Target, a cytidine deaminase from an unclassified Candidatus Heimdallarchaeota archaeon: MEEDMILKLKKIAKEAMSKAYAPYSGFIVGAALLSEDEQIFSGCNIENKSLTPTVCAERTAIFKAISEGVLNFKAMGIITTDDNFTAPCGVCRQVMSEFMDDNFKIILFNNKGESKKYDFGYFFKGRFEPNSKIGNKKN

Starting binder, a 71-residue minibinder: DERLRRAAEDIAREAERLMKIDPLAGIQAGAKGMRKLMNHAFFEEGNYEKMQQADDYKYEWQERVHRLLNQ

Predicted structure:
């Protein structure tokens, strides 16, 4: 993936992070989801006081794209205010597995301007595979 | 992993103690601690199974917090 696209995902994820609603944890996250046709969908985390209904930045971006009819994706940039890198949580990894294959690119950004790149298959193992993947590709 | 489970239990116990004094501070401490467990398992140990266990402990704790807030 081109370096200028990585920088664009970082910028968009950072802008989304600034809009996070995280009064309970104080931990803010931004995500920028890149579709196969190069649209970008941003998301930030949206917390709930009872915690469990909280929607992570990754899921906000995915749900926005899906709700607009976009089903095929190639990369996501994720930024936090931690000095260290933060991996996607288990719920977000499970939701990603519905729409993304092992080659989907995840780029993590920390607060120091550093990045790490991963294939999604590195984050997620032991899939529930009833018969086939659904929503991974358009017809 | 017994060491990971004990660390998660310590984080939860301290967070819940703080929640009795300041609910928001307790929630913040617990969330931060659980995030650090997951990240350590993945980035420092390269261990997907421990990362998944840390996630499970976090979700168990979040469910318990939900019940405490609705008492």
């Amino acid at each position: 993936m081109e370096e200028d696209m990585i920088l664009k995902l970082k910028k968009i994820a950072k802008e989304a992070m600034s809009k996070a609603y995280a009064p309970y944890s104080g931990f803010i996250v931004g995500a920028a989801l890149l579709s196969e046709d190069e649209q970008i969908f941003s998301g930030c985390n949206i917390e709930n006081k009872s915690l469990t209904p909280t929607v992570c930045a990754e899921r906000t971006a995915i749900f926005k794209a899906i709700s607009e009819g976009v089903l095929n994706f190639k990369a996501m940039g994720i930024i936090t205010t931690d000095d260290n890198f933060t991996a996607p949580c288990g719920v977000c990894r499970q939701v990603m597995s519905e729409f993304m294959d092992d080659n989907f690119k995840i780029i993590l950004f920390n607060n120091k301007g550093e990045s790490k790149k991963y294939d999604f298959g590195y984050f997620f193992k032991g899939r529930f595979e009833p018969n086939s993947k659904i929503g991974n590709k358009k017809n | 992993d017994e060491r990971l489970r004990r660390a998660a239990e310590d984080i939860a116990r301290e967070a819940e103690r703080l929640m009795k004094i300041d609910p928001l501070a307790g929630i913040q401490a617990g969330a931060k601690g659980m995030r650090k467990l997951m990240n350590h398992a993945f980035f420092e140990e390269g261990n997907y199974e421990k990362m998944q266990q840390a996630d499970d402990y976090k979700y168990e704790w979040q469910e318990r917090v939900h019940r405490l807030l609705n008492q």

The site is built largely from target loops, spanning Pro23 to Phe27, Lys49 to Thr52, Asp82 to Cys89 and Phe124 to Lys125. Beside them lie helical Gly90, Val91, Arg93, Tyr122 and Phe123, and strand residues Leu108, Lys116 and Tyr118. The binder meets this surface with its second and third helices. None of these binders was made or assayed, and all structures and binding effects are computed.

The starting binder is the first running best, and replacements are always in the binder.

## Trial 1

The third helix takes Gln52 to Trp and Val65 to Gln. Gln52 hydrogen-bonds to target Arg93, and Val65 rests on target Leu51. The variant is predicted to bind more weakly and is set aside. Trp52 lies against target Gly90 and Phe124, and Gln65 bonds to the backbone of target Ser50. These gains may not repay the lost contacts, which include a hydrogen bond from binder Asn39 to target Thr86.

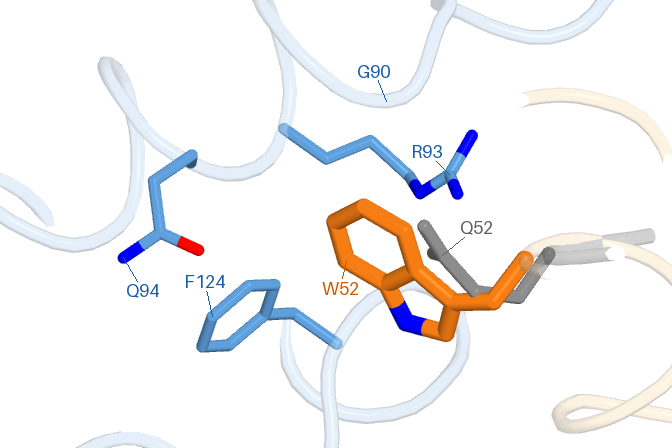
Gln52 to Trp, with the old side chain gray, the new one orange, and target Gly90, Arg93, Gln94 and Phe124 blue. In every panel, a dashed line is a polar contact in that particular model; only those that persist from model to model count as bonds in the text.

## Trial 2

The replacements are Arg35 to Ala, Phe42 to Met and Lys58 to Leu. In the second helix, Arg35 contacts target Phe27 and Thr86 and forms a salt bridge with Asp82, while Phe42 sits among target Tyr118, Tyr122 and Phe123. Lys58 only grazes target Cys89. Predicted binding is much weaker, and the variant cannot be placed reliably. Removing a salt bridge and an aromatic ring together is a plausible cause.

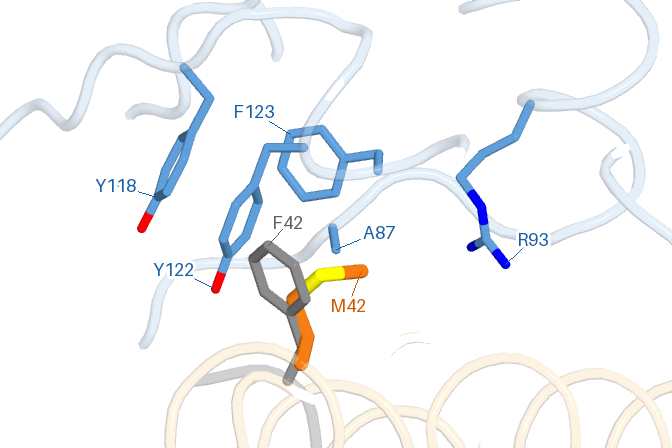
Phe42 to Met, with target Tyr118, Tyr122 and Phe123.

## Trial 3

Asn39 to Thr accompanies Met51 to Gln and Gln52 to Trp. Asn39, in the second helix, hydrogen-bonds to target Thr86 and the Ala87 backbone, and the other two contact target Arg93. This variant is predicted to bind far more weakly, with an uncertain position on the target. The shorter threonine may be unable to reproduce the amide's bonds.

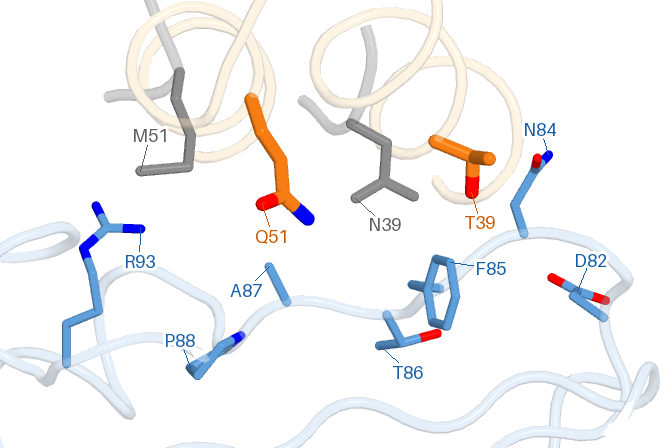
Asn39 to Thr and Met51 to Gln, with target Thr86, Ala87 and Arg93.

## Trial 4

The third helix receives Met51 to Phe, Gln62 to Lys and His66 to Gly. The old residues touch target Arg93, Leu51 and Ser50, respectively. The variant is predicted to bind more tightly and becomes the running best. Phe51 keeps the Arg93 contact and adds target Ala87 and Phe123. Lys62 stays on target Leu51, while Gly66 largely leaves Ser50, which now hydrogen-bonds to binder Asn70. The ring plausibly fills its nonpolar surroundings better, though its effect is not isolated.

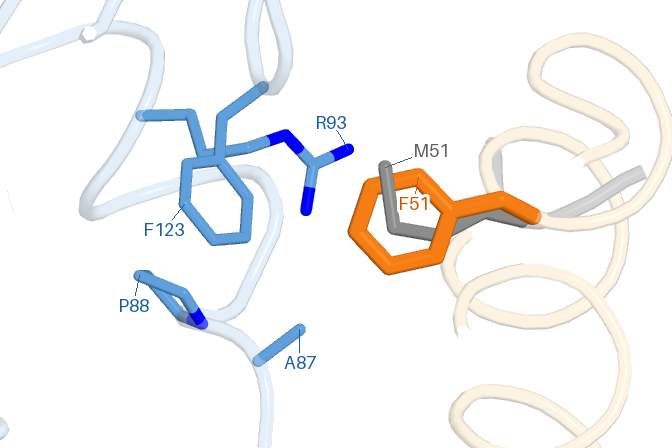
Met51 to Phe, with target Ala87, Pro88, Arg93 and Phe123.

## Trial 5

Gln28 to Leu and Arg35 to Phe alter the second helix. Gln28 lies against target Ser25, and Arg35 spans target Phe27, Asp82 and Thr86. Binding is predicted to be much weaker, and no dependable arrangement of the complex emerges. Both replacements put a hydrophobic group beside polar loop residues, which may be unfavorable.

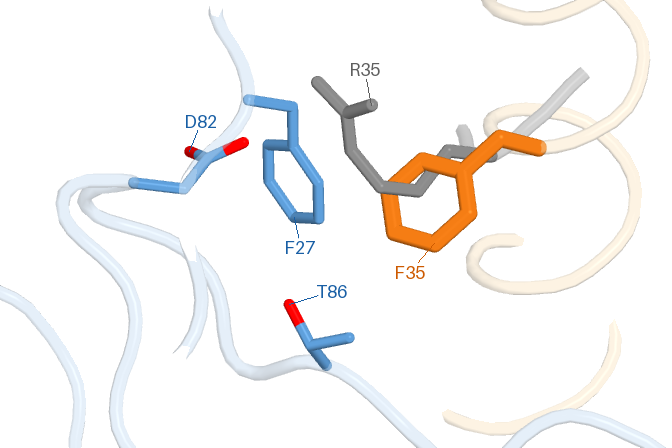
Arg35 to Phe, with target Phe27, Asp82 and Thr86.

## Trial 6

Gln28 to Ser is paired with Asn39 to Leu. Gln28 touches target Ser25, while Asn39 bonds to target Thr86 and the backbone of Phe85 and Ala87. The pair is predicted to bind far more weakly, and its docking is doubtful. Leucine is close to asparagine in size, but its side chain cannot hydrogen-bond and would probably leave the loop's polar groups unsatisfied.

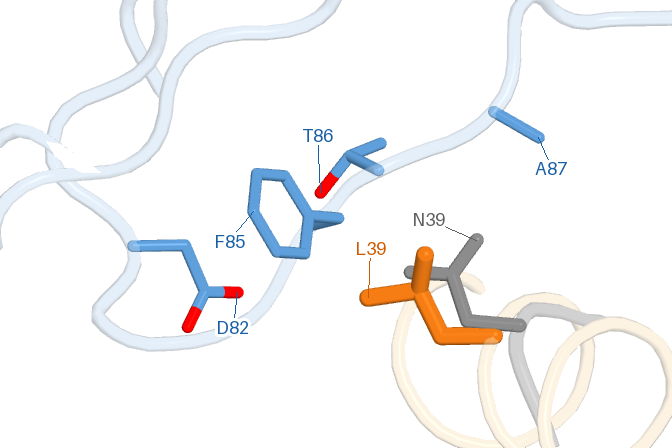
Asn39 to Leu, with the variant laid onto the earlier design's pose beside target Phe85, Thr86 and Ala87.

## Trial 7

This trial combines Leu24 to Ile, Lys36 to Asp and Val65 to Ala. Leu24, in the second helix, meets target Tyr24, Lys36 has no lasting partner, and Val65 meets target Leu51. Tighter binding is predicted, so all three replacements enter the running best. Ile24 retains its contact, Asp36 remains unpaired, and Ala65 mostly withdraws. Binder Met38 regains an earlier contact with target Ala87, and binder Leu69 and Asn70 settle against target Lys49. The smaller alanine may let the helix end approach that loop.

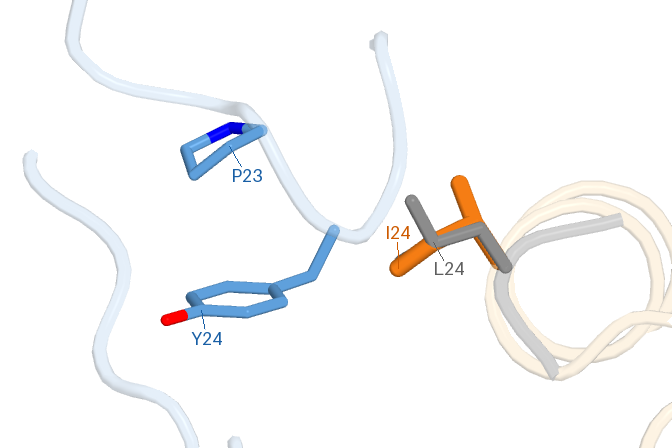
Leu24 to Ile, with target Pro23 and Tyr24.

## Trial 8

The replacements are Arg35 to Leu, Lys62 to Thr and Glu63 to Tyr. Arg35 holds target Phe27, Asp82 and Thr86, while Lys62 and Glu63 touch target Leu51 and Thr52, respectively. The variant is predicted to bind more weakly. Thr62 and Tyr63 stay on their loop, but Leu35 keeps only Thr86, and binder Met38, Phe42 and Phe43 each lose some contact. Arginine's reach and charge may help seat the second helix.

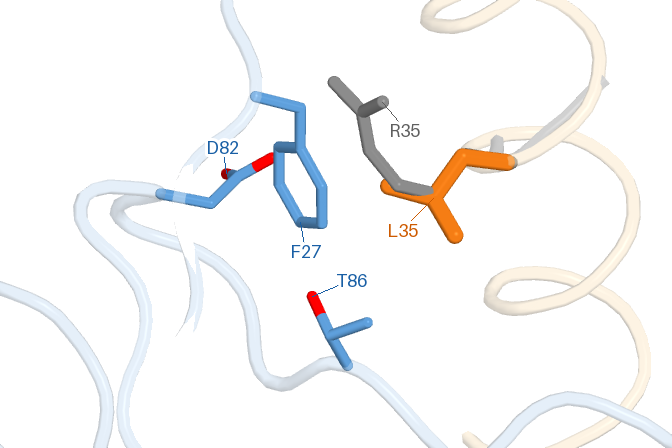
Arg35 to Leu, with target Phe27, Asp82 and Thr86.

## Trial 9

The third helix takes Tyr48 to Glu, Gly66 to Leu and Leu69 to Tyr. Tyr48 lies along target Phe123, Phe124 and Lys125, bonding to the Lys125 backbone. Gly66 skims target Lys49 to Leu51, and Leu69 touches target Tyr24 and Lys49. Predicted binding weakens sharply. Glu48 forms a salt bridge with target Arg93, Leu66 contacts target Tyr24, Lys49 and Leu51, and Tyr69 keeps only Tyr24. Lost aromatic packing may contribute, as may bulk at position 66 shifting the binder.

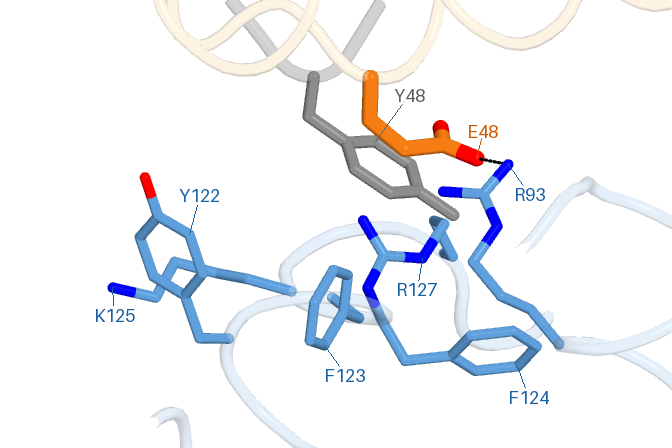
Tyr48 to Glu, with target Arg93, Phe123, Phe124 and Lys125.

## Trial 10

Phe43 to Val joins Asp55 to Ala and Glu63 to Gln. Phe43, in the second helix, fits between target Phe85 to Ala87 and strand residues Leu108, Lys116 and Tyr118. Asp55, in the third, engages target Cys89, the Gly90 backbone and Arg93, and Glu63 touches target Thr52. The variant is predicted to bind much more weakly. Gln63 keeps its contact, but Val43 and Ala55 scarcely reach the target. An underfilled pocket and lost polar bonds are both likely costs.

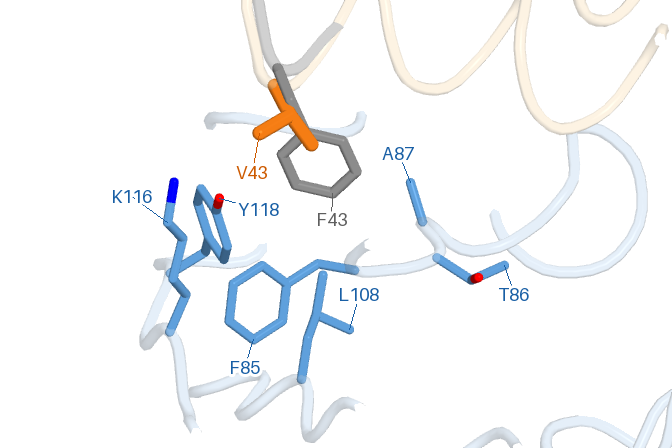
Phe43 to Val, with target Phe85, Leu108, Lys116 and Tyr118.

## Trial 11

Here the replacements are Ile27 to Ala, Asp55 to Glu and Lys58 to Gln. Ile27 touches target Tyr24 and Leu51, Asp55 engages target Cys89, Gly90 and Arg93, and Lys58 brushes Cys89. Weaker binding is predicted. Glu55 preserves the hydrogen bond and salt bridge but leaves Cys89, Gln58 has no stable partner, and Ala27 only skims Tyr24. With those polar bonds intact, poorer packing may explain the decline.

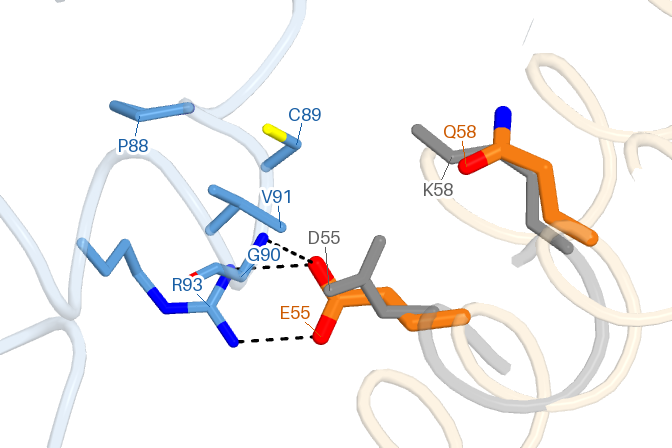
Asp55 to Glu and Lys58 to Gln, with target Cys89, Gly90 and Arg93.

## Trial 12

Phe43 to Lys comes with Ala65 to Phe and Asn70 to Gln. Phe43 occupies the pocket between the target's loop and strands, Ala65 grazes target Leu51, and Asn70 bonds to target Ser50 and the Lys49 backbone. The variant is predicted to bind far more weakly. Phe65 gains contact with Leu51, but Lys43 leaves the pocket, Gln70 loses its hydrogen bonds, and binder Asn39 loses its bonds to the target backbone. A charged side chain probably suits this largely hydrophobic pocket poorly.

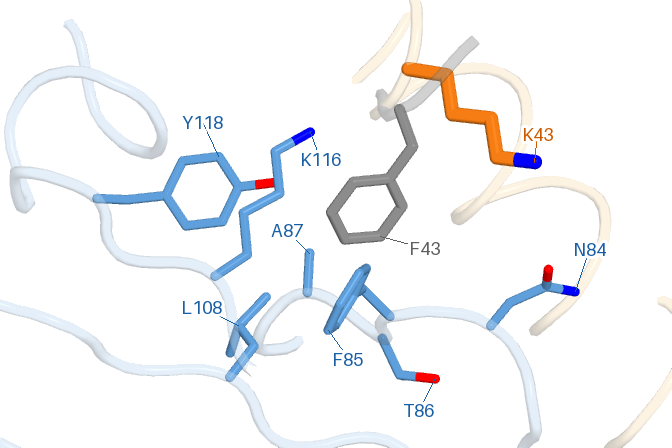
Phe43 to Lys, with target Asn84, Phe85, Leu108 and Tyr118.

## Trial 13

The trial makes Arg35 to Phe, Phe42 to Leu and Tyr59 to Ser. Arg35 pairs with target Asp82, Phe42 contacts target Ala87, Tyr118, Tyr122 and Phe123, and Tyr59 touches target Thr52 and Val91. The combination is predicted to bind more weakly. Phe35 spreads across the loop, and binder Lys32 takes over the salt bridge. However, Leu42 loses Ala87 and Tyr118, and Ser59 disengages. Reduced packing at these positions may outweigh the new contacts.

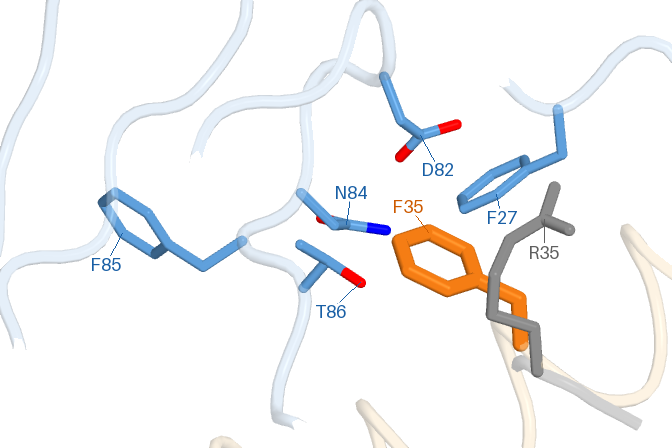
Arg35 to Phe, with target Phe27, Asp82, Asn84, Phe85 and Thr86.

## Trial 14

Ile27 to Val and Ala31 to Leu lie one turn apart in the second helix. Ile27 contacts target Tyr24 and Leu51, while Ala31 hardly reaches target Ser25. The pair is predicted to bind more tightly and is carried into the running best. Val27 keeps only Leu51, and Leu31 now rests against Ser25. Moving bulk along the helix may match the loop's shape better.

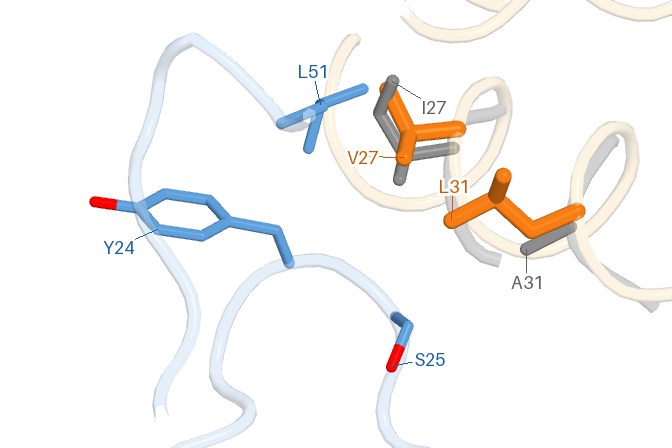
Ile27 to Val and Ala31 to Leu, with target Tyr24, Ser25 and Leu51.

## Trial 15

The second helix takes Arg35 to Lys, Asn39 to Asp and Phe43 to Ile. Arg35 now touches target Phe27 and Thr86, Asn39 bonds to the backbone of target Phe85 and Ala87, and Phe43 fills its pocket. Predicted binding is much weaker. Lys35 forms a salt bridge with target Asp82, but Asp39 brings a negative charge near that same residue and loses the Phe85 bond. Ile43 retains only Phe85. Repulsion and incomplete filling could both contribute.

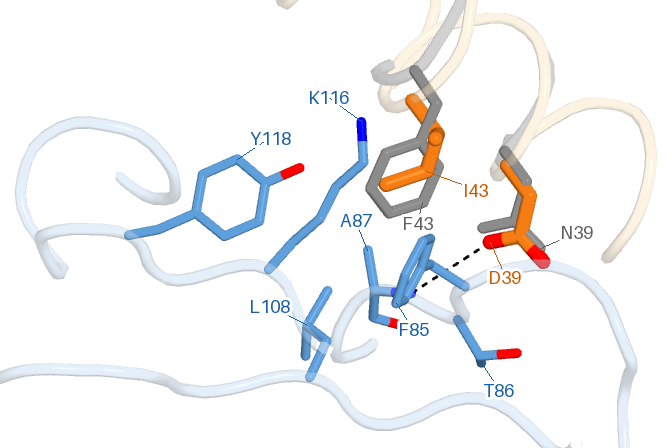
Phe43 to Ile and Asn39 to Asp, with target Phe85, Ala87, Leu108 and Tyr118.

## Trial 16

Arg35 to Leu is combined with Phe42 to Glu and Asp55 to Tyr. Arg35 touches target Phe27 and Thr86, Phe42 sits in the target's aromatic cluster, and Asp55 contacts target Cys89 and bonds to the Gly90 backbone. The variant is predicted to bind far more weakly. Leu35 keeps its predecessor's contacts. Glu42 trades target Tyr118 and Tyr122 for a salt bridge with Arg93, and Tyr55 covers Cys89 to Val91 without the hydrogen bond. Neither exchange seems to match the chemistry it displaces.

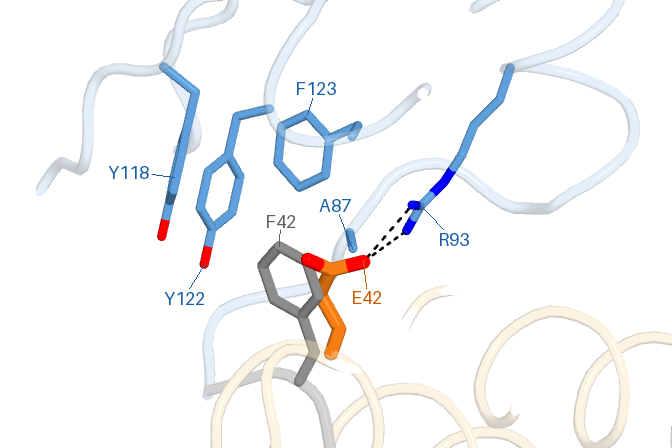
Phe42 to Glu, with target Arg93, Tyr118, Tyr122 and Phe123.

## Trial 17

The replacements are Asn39 to Thr, Asp55 to Thr and Asn70 to Glu. The old residues hydrogen-bond, respectively, to the target backbone at Phe85 and Ala87, the backbone at Gly90, and Ser50. Much weaker binding is predicted. Thr39 keeps only the Phe85 bond, Thr55 makes slight contact, and Glu70 touches Ser50 without bonding. Polarity alone appears insufficient when side-chain length and geometry change.

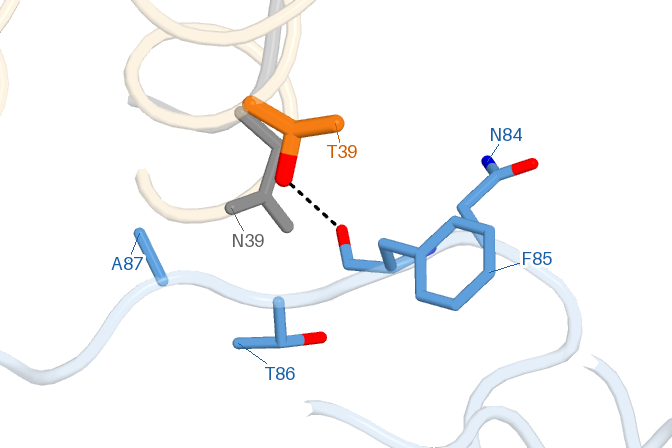
Asn39 to Thr, with target Phe85, Thr86 and Ala87.

## Trial 18

The third helix receives Tyr59 to Ile, Lys62 to Met and Leu69 to Phe. Tyr59 touches target Thr52 and Val91, Lys62 touches target Leu51 and Thr52, and Leu69 touches target Lys49 and Leu51. The variant is predicted to bind about as tightly, and the running best stands. Ile59 loosens its contacts, Met62 keeps those of lysine, and Phe69 exchanges Leu51 for target Tyr24. This region may be tolerant, or the effects may cancel.

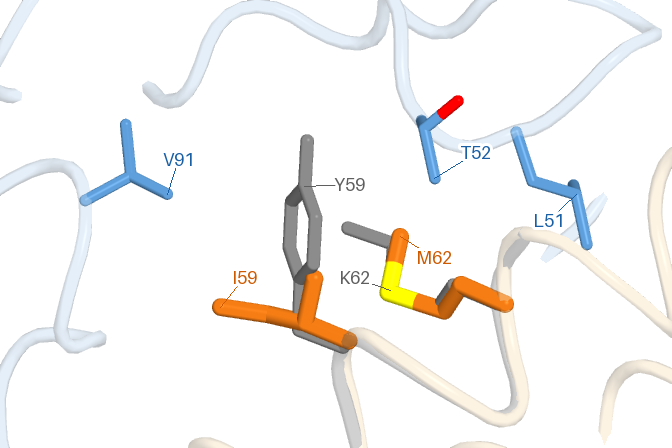
Lys62 to Met and Tyr59 to Ile, with target Leu51, Thr52 and Val91.

## Trial 19

Gln28 to Ser accompanies Tyr48 to Gly and Gln52 to Glu. Gln28 contacts target Ser25, Tyr48 contacts target Phe124 and bonds to the Lys125 backbone, and Gln52 grazes target Arg93. The variant is predicted to bind more weakly. Ser28 gains a hydrogen bond to the Ser25 backbone and Glu52 a salt bridge with Arg93, but Gly48 loses contact. The polar gains apparently fail to compensate for the missing tyrosine.

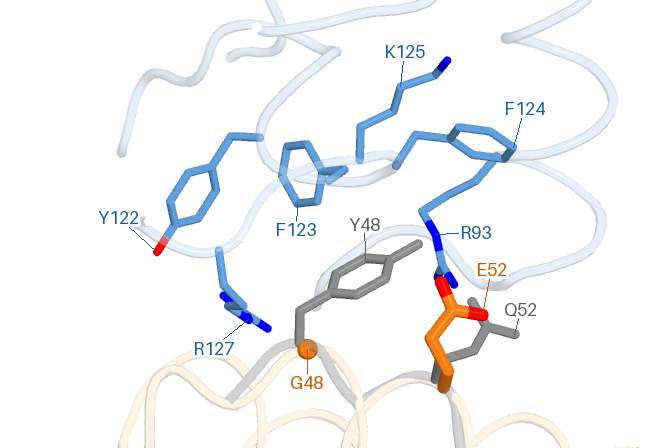
Tyr48 to Gly and Gln52 to Glu, with target Arg93, Phe124 and Lys125.

## The final design

The overall best is the design from trial 14: DERLRRAAEDIAREAERLMKIDPIAGVQAGLKGMRDLMNHAFFEEGNYEKFQQADDYKYEWKERAGRLLNQ

It accumulates the replacements of trials 4, 7 and 14 and is predicted to bind much more tightly than the starting binder, with a confidently modelled interface.

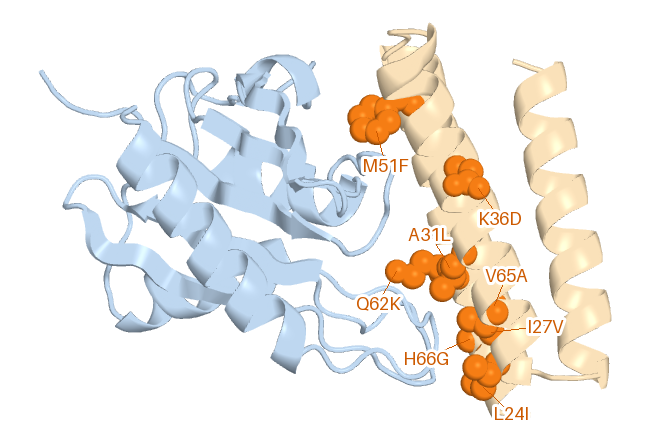
The final complex, with the target pale blue, the binder pale orange, and side chains that differ from the start as orange spheres.

Because every trial changes several residues, preferences at single positions are inferences. The predictions favor an aromatic core on the binder, with Phe43 between the target's Phe85 loop and strands, Phe42 and Phe51 near target Phe123, and Tyr48 along target Phe124 and Lys125. They also favor Asn39 and Asp55, short polar side chains that bond to the target backbone at Phe85, Ala87 and Gly90. Arg35 is favored over target Phe27 and Thr86, although its salt bridge is absent from the final model.

Toward the target's Tyr24 and Leu51 loops, the favored arrangement uses aliphatic Ile24, Val27 and Leu31, small residues at binder positions 65 and 66, and Asn70 bonding to target Ser50. Binder positions 59, 62 and 69 appear to allow some hydrophobic alternatives. The predictions disfavor shrinking or charging the core aromatics, placing an acid at binder position 39 near target Asp82, and giving up aromatic packing for a salt bridge with target Arg93.